The target is a YCII-related domain-containing protein from Actinomycetes: MTSFAVHYTYADRPESLDAVRPEHRAFLRALLEAGTLLASGPLVGPSTEQPAGEDGHEGDGTPGALLLVRGRDVADVLSVLDDDPFARAGLVAHRSVRRWDPVIGPFAS

The starting binder is a nanobody of 126 residues: EVQLVESGGGLVQPGGSLRLSCAASGFTFEFHSMSWVRQAPGKGLEWIGRIRVLGTTEYNPSLKSLVTISRDNSKNTLYLQMNSLRAEDTATYYCARGSAGLRPSGAYGIEGLAYWGQGTTVTVSS

Folding the sequences together gives this model.
Amino acid sequence: MTSFAVHYTYADRPESLDAVRPEHRAFLRALLEAGTLLASGPLVGPSTEQPAGEDGHEGDGTPGALLLVRGRDVADVLSVLDDDPFARAGLVAHRSVRRWDPVIGPFAS
Amino acid sequence: EVQLVESGGGLVQPGGSLRLSCAASGFTFEFHSMSWVRQAPGKGLEWIGRIRVLGTTEYNPSLKSLVTISRDNSKNTLYLQMNSLRAEDTATYYCARGSAGLRPSGAYGIEGLAYWGQGTTVTVSS
Repeated sequence: MTSFAVHYTYADRPESLDAVRPEHRAFLRALLEAGTLLASGPLVGPSTEQPAGEDGHEGDGTPGALLLVRGRDVADVLSVLDDDPFARAGLVAHRSVRRWDPVIGPFAS
Repeated sequence: EVQLVESGGGLVQPGGSLRLSCAASGFTFEFHSMSWVRQAPGKGLEWIGRIRVLGTTEYNPSLKSLVTISRDNSKNTLYLQMNSLRAEDTATYYCARGSAGLRPSGAYGIEGLAYWGQGTTVTVSS
């Protein structure tokens, strides 16, 4: 199993996000207990770097999240996260997945 | 390559019970929601239900009193338990897996099921 960094960009529906957030967090806690999730948290505030691209990713200050997820490949990670209550409710406007190979810190080796 | 192989079909009397199995390989089974679908002779596909990554289930409302879906991640196996079978439950039963992706539509139905087994035939007849 390898690790992946997942960036969510949320839909601009803050009341819906607030309504679903308890179920979303329960889902993530279950993944953490199963060893599938390593860490998760919201991305807050604008980026201090150039935008990552033209598709409205986390670099433009849009509300989002970082999730660190274990899986064999990108398809595994996307499939697990399709069950996220936020994804099921259509509240994740965009997500990107990149392999993450931690070499320093508590997730290394 | 993704492979799904159903087994456990056969002839069963009305009122009987049957458990179907689906052996999965070629992917990390525990990371994927799995579905059962059936097709009666000469009919369209009918979605039975789905079991999600963490084990919660959803069922076609018309069938939910008759079926139970479960999974054993240690054996890469999906199960369909059927009870109180009737002649109209005669069908080929398929297990299926979706493709990953953000979808605007709801959680039910056959939409998005990309990988299918060959099916196992259940005949309910006296």

The site centres on the target's helical stretch from A75 to D83, where acidic D76, D82 and D83 lie among L78, S79 and V80. Around it are M1, T36, R70 and G71, a nonpolar patch of F27, A30 and L31, and the basic R88 and R95. All three of the binder's CDR loops reach this surface. Numbering runs sequentially along each chain and follows no antibody scheme. Every structure and binding outcome here is a computed prediction, with no measurement behind it.

Round 1 makes the swap G101→P in CDR3 of the starting binder, our initial working design. The glycine's backbone hydrogen-bonds to the target's D82. If proline goes in, predicted binding goes down. P101 only grazes D82, and its neighbours A100 and L102 lose their packing on the target's L78, V92 and R95. Proline has no amide hydrogen and restricts the backbone, either of which could unsettle the loop.

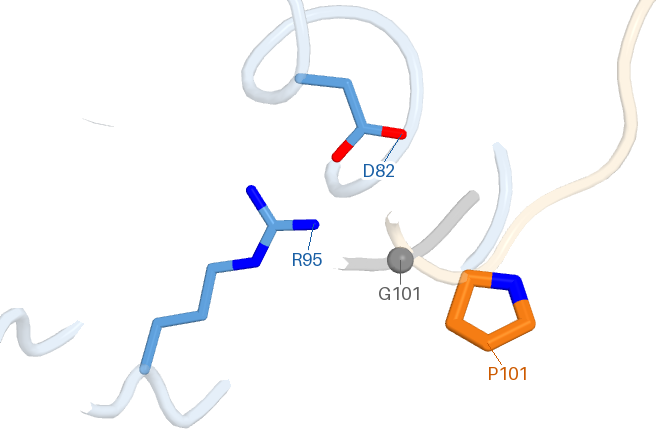
G101→P near the target's D82 and R95, with the old residue in gray, the new in orange and the target's residues in blue. Here and below, any dashes link polar atoms that lie close in one sampled model; the text follows the consensus of the predictions, so the two can differ.

Round 2 tries H32→Y in CDR1, where histidine hydrogen-bonds to the target's D76 and S79. The binder with this swap is predicted to outbind the working design, and replaces it. Tyrosine keeps the bond to D76 and lies against both residues, while the binder's A100 gains the target's A75 and L102 leaves V92. The larger ring probably covers this face of the helix better.

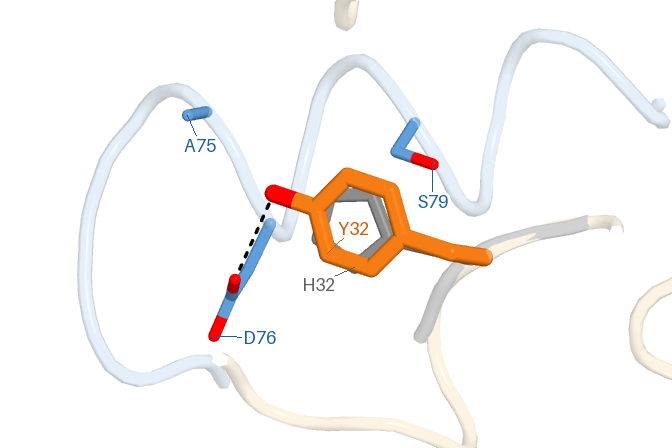
H32→Y with the target's A75, D76 and S79.

Round 3 pairs F31→Y in CDR1 with R52→Y in CDR2. F31 nestles among the target's M1, T36, R70, G71, D76 and V80, its backbone bonded to S79 and V80. R52 forms a salt bridge with the target's D83, close to R88. Incorporating both swaps is expected to reduce affinity sharply. No reliable complex emerges, and this round alone cannot separate the two.

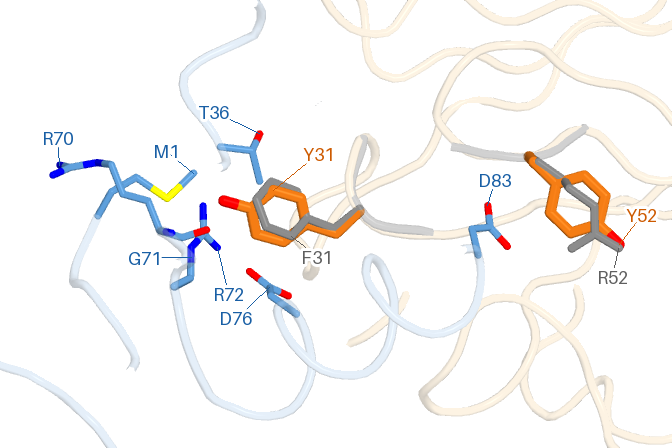
F31→Y and R52→Y laid onto the earlier pose, with target residues including M1, T36, D76 and D83.

Round 4 combines Y32→K and R52→N, replacing the ring on the target's D76 and S79 and the arginine on D83 and R88. With these introduced, modelled affinity falls steeply. The binder has no dependable placement, so I can only suspect that lysine, despite the nearby acid, substitutes poorly for the ring, or that asparagine packs too little.

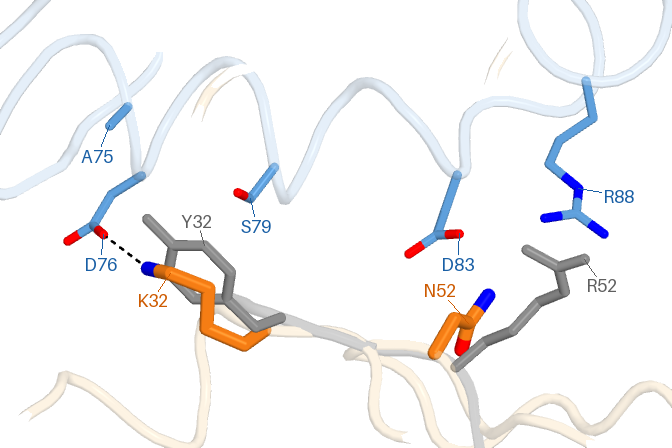
Y32→K and R52→N with the target's A75, D76, S79, D83 and R88.

Round 5 makes S33→G and G101→S. S33 in CDR1 hydrogen-bonds to the target's D83, and G101 to D82. Against the working design, the pair is predicted to give a poorer binder. Both bonds disappear, as does R52's salt bridge. The S101 backbone bonds to the target's R95 instead, and the binder's P104 settles on A87 and V92. These new contacts apparently do not repay the loosened hold on the aspartates.

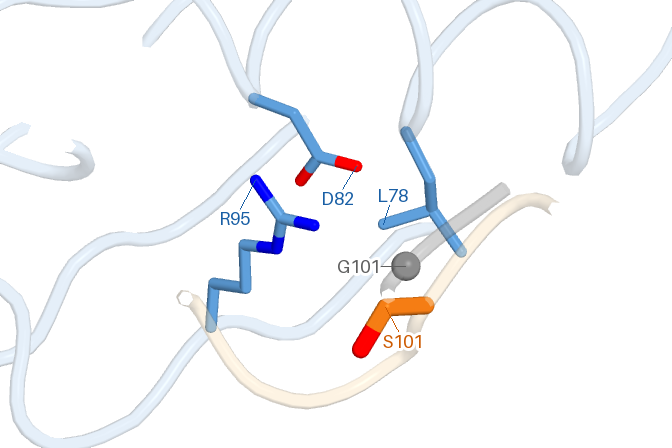
G101→S with the target's L78, D82 and R95.

Round 6 tries L54→V in CDR2, where leucine rests on the target's F27 and A30. If valine takes its place, computed binding drops a long way, and the docking becomes uncertain. Valine is still nonpolar, but it is shorter and branches next to the backbone, so it probably cannot reach the patch.

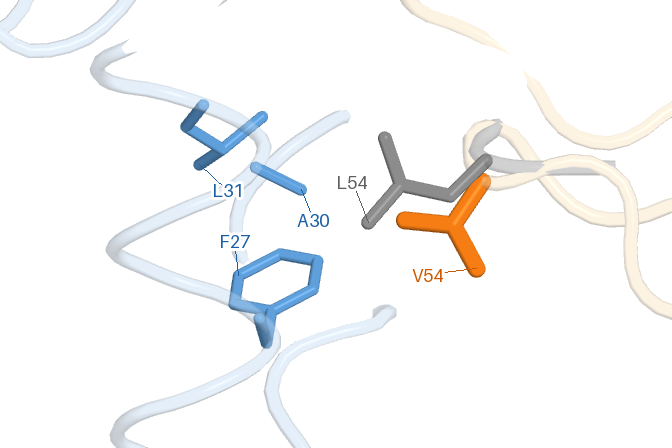
L54→V laid onto the earlier pose, beside the target's F27, A30 and L31.

Round 7 takes F31→Y alone, in the pocket lined by the target's M1, T36, G71 and V80. The binder with tyrosine is predicted to underperform the working design badly, and finds no settled position. An added hydroxyl may be costly to fit and bury here. This swap could account for round 3 by itself, leaving the effect of R52→Y unknown.

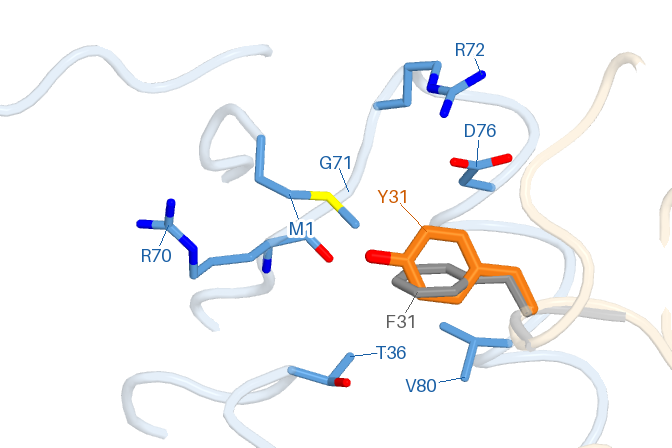
F31→Y laid onto the earlier pose, among target residues including M1, T36, R70 and V80.

Round 8 puts F31→Q into the same pocket, removing the ring that lies against the target's G71, D76 and V80. Incorporating glutamine cuts predicted affinity heavily. There are no trustworthy contacts to read, but a flexible, polar amide is presumably a poor replacement for a flat, nonpolar ring.

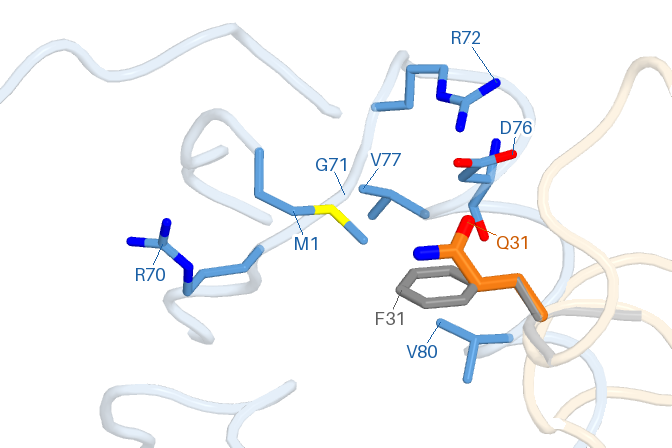
F31→Q laid onto the earlier pose, among target residues including M1, G71, D76 and V80.

Round 9 replaces two arginines through R52→L and R103→I. R52 pairs with the target's D83 beside R88, and R103 in CDR3 leans on that same R88. With both introduced, modelled affinity rises, and this becomes the working design. L52 packs against D83 and R88, I103 meets the target's A87 and R95, and the binder's R50 now lies near R88. Trading positive charge for nonpolar packing in this basic region plausibly outweighs the lost salt bridge, though neither swap can be credited alone.

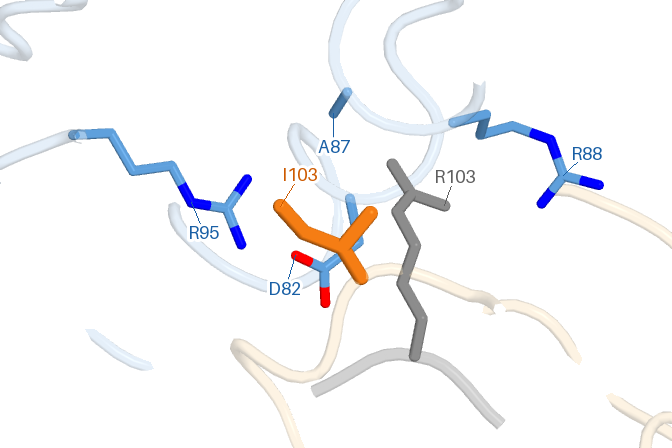
R103→I with the old binder laid onto the new pose, beside the target's D82, A87, R88 and R95.

Round 10 makes G101→S and I103→L, altering the glycine bonded to the target's D82 and the isoleucine on A87 and R95. Relative to the working design, the result is predicted to be a weaker binder. L103 merely brushes the target's A93, H94 and R95, and the S101 backbone again trades D82 for R95. That repeat suggests serine redirects the loop, although looser packing at 103 may matter too.

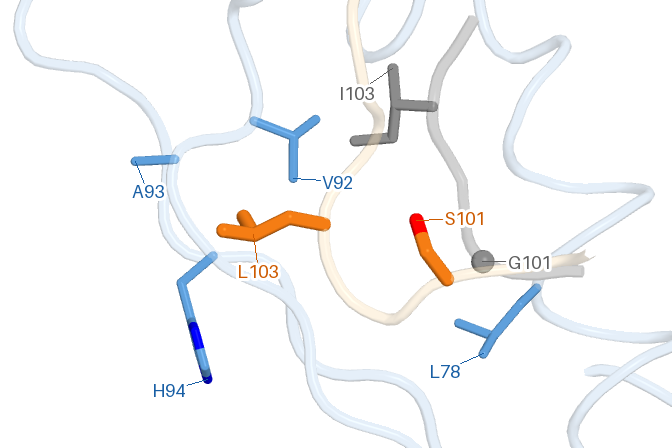
I103→L and G101→S with the old binder laid onto the new pose, beside the target's L78, V92, A93 and H94.

Round 11 tries G106→R at a CDR3 position with no consistent target contact. If arginine goes here, predicted binding goes down sharply, and no convincing complex forms. The contacts do not explain this result.

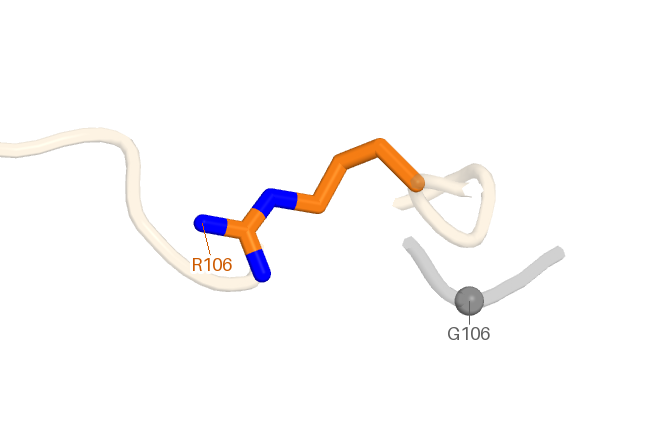
G106→R laid onto the earlier pose, with no target residue near enough to draw.

Round 12 combines T28→E in CDR1 with E58→W in CDR2. T28 hydrogen-bonds to the target's D76, and E58 forms a salt bridge with R88. The binder carrying both is expected to fall far short of the working design. Its placement is unresolved, but either swap could hurt, since one brings an acid toward D76 and the other removes R88's charge partner.

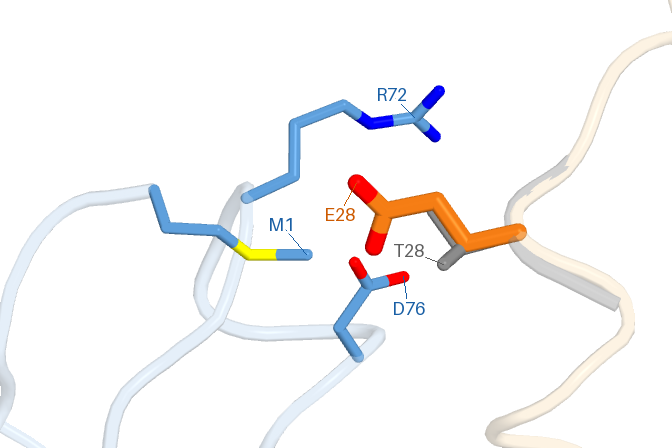
T28→E laid onto the earlier pose, beside the target's M1, R72 and D76.

Round 13 makes F31→S and L52→E, changing the ring in the pocket by the target's V80 and the leucine against D83 and R88. Incorporating them greatly reduces computed affinity and leaves no reliable arrangement. Serine would probably leave the pocket mostly empty, and glutamate might be repelled by D83.

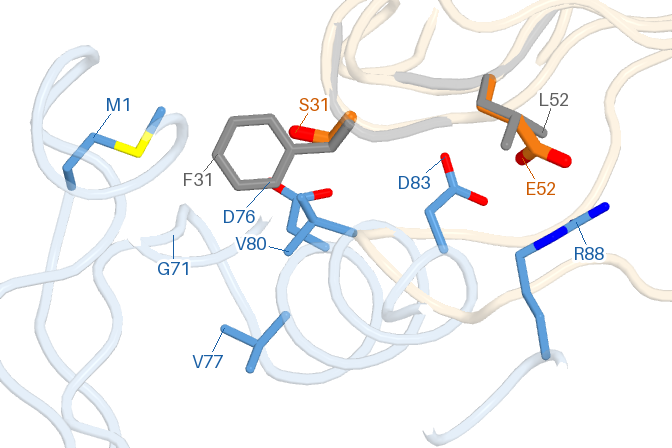
F31→S and L52→E laid onto the earlier pose, with target residues including M1, V80, D83 and R88.

Round 14 pairs F31→R with E58→N, at the pocket ring and at the acid that bridges to the target's R88. With these in place, predicted affinity falls a long way, and the binder cannot be positioned with any certainty. Burying a charge and giving up a salt bridge are both plausible costs.

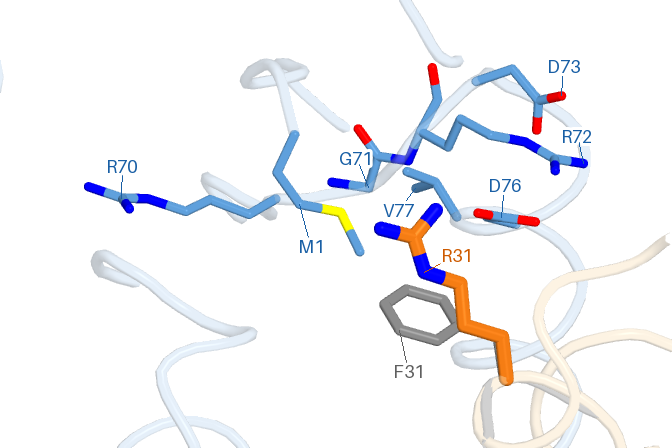
F31→R laid onto the earlier pose, among target residues including M1, R70, R72 and D76.

Round 15 makes L102→A and G106→R in CDR3. By now L102 only skims the target's D82, and G106 has no lasting contact. Against the working design, the pair is predicted to give a better binder, and both are carried forward. A102 still skims D82 and R106 finds no steady partner, so the contacts offer no explanation. The only difference from round 11 is L102→A, which may let the loop accommodate arginine. Whether alanine would help by itself is untested.

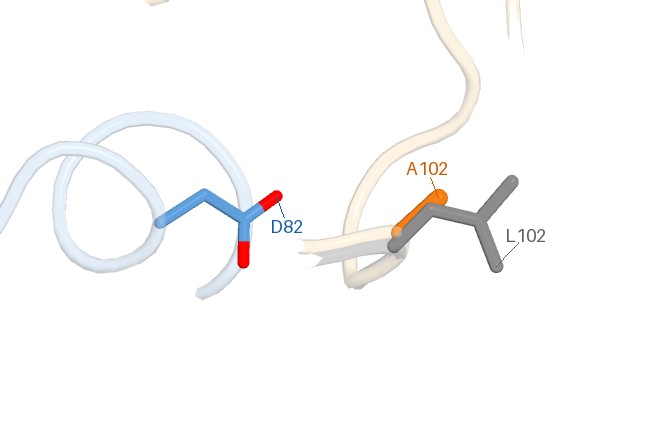
L102→A beside the target's D82.

Round 16 combines F31→H with R50→F. F31 fills its pocket by the target's M1 and V80, while R50 in CDR2 sits near the like charge of the target's R88. If both are applied, modelled binding drops steeply, with no clear docking. Histidine may be too polar for the pocket, and the effect of replacing R50 cannot be read separately.

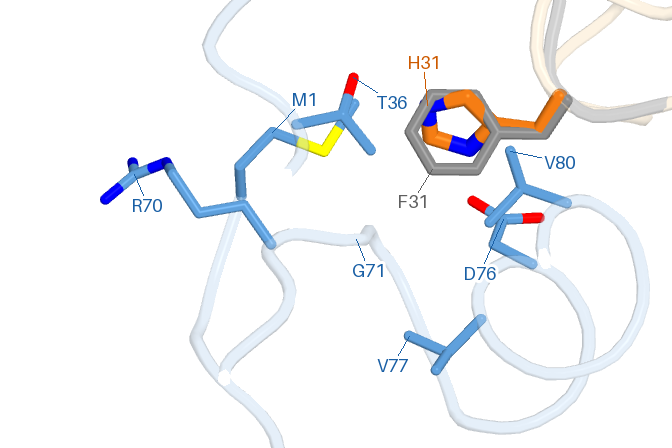
F31→H laid onto the earlier pose, among target residues including M1, T36, G71 and V80.

Round 17 makes E30→R and F31→Y in CDR1. E30 has no regular partner on the target, whereas F31 touches M1, T36, G71, D76 and V80. The binder with both is predicted to trail the working design by a wide margin. It lacks a dependable pose, as with tyrosine alone, so we learn little about E30→R.

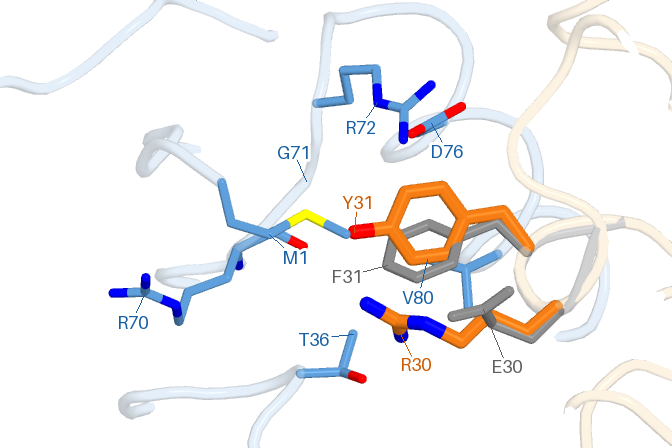
F31→Y and E30→R laid onto the earlier pose, with target residues including M1, R70, R72 and D76.

Round 18 pairs F31→Y with Y32→H, changing the pocket ring and returning its neighbour, which now rests on the target's S79, to histidine. Incorporating the two is expected to reduce affinity. Y31 sits in the pocket and hydrogen-bonds to the backbone of the target's R70, while H32 again bonds to D76 and S79. Tyrosine can therefore fit in this setting, but the added hydrogen bonds may not repay the cost of burying polar groups and shrinking the ring at 32.

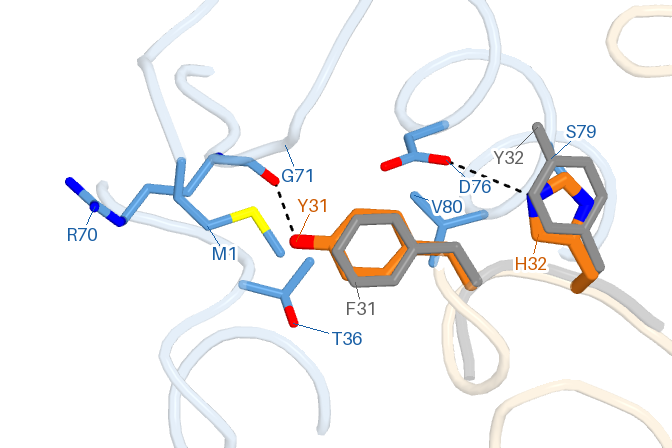
F31→Y and Y32→H with target residues including R70, D76, S79 and V80.

The best design overall comes from round 15. It carries H32→Y, R52→L, L102→A, R103→I and G106→R, and is predicted to bind far better than the start, with a confidently modelled interface.

Its sequence is: EVQLVESGGGLVQPGGSLRLSCAASGFTFEFYSMSWVRQAPGKGLEWIGRILVLGTTEYNPSLKSLVTISRDNSKNTLYLQMNSLRAEDTATYYCARGSAGAIPSRAYGIEGLAYWGQGTTVTVSS

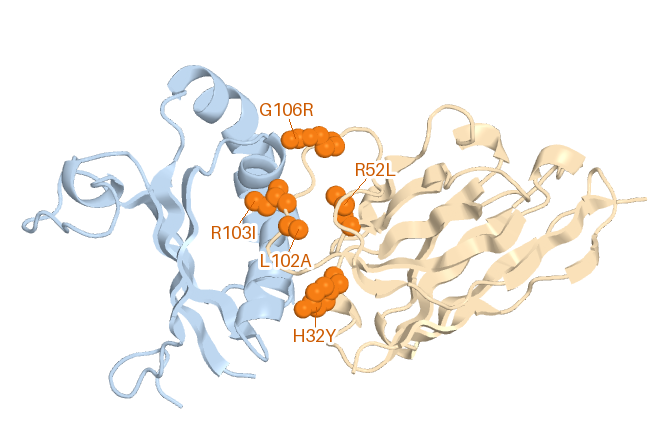
The whole final complex, with the target in pale blue, the binder in pale orange and the side chains that differ from the start as orange spheres.

For this target, the predictions favor a binder that combines nonpolar packing with hydrogen bonds to the helix's aspartates. Binder position 31 is best left as phenylalanine, in the pocket formed by the target's M1, T36, G71, D76 and V80. Every variant that changes it has weaker predicted binding, including tyrosine and glutamine on their own. Tyrosine is preferred to histidine at 32, over the target's S79, and leucine to the shorter valine at 54, on the F27, A30 and L31 patch. Near the target's R88, leucine at 52 and isoleucine at 103 are favored together over two arginines.

The best design also keeps its polar links from binder to target: T28 to D76, S33 and the V53 backbone to D83, the G101 backbone to D82, and E58 to R88. Positions 28, 33 and 58 change only alongside other swaps and 53 is never varied, so their individual importance is less certain. The predictions argue against polar or charged side chains at 31, against replacing glycine at 101, and against arginine at 106 without the accompanying alanine at 102, a pairing that shows how much loop residues can matter even when they hardly meet the target.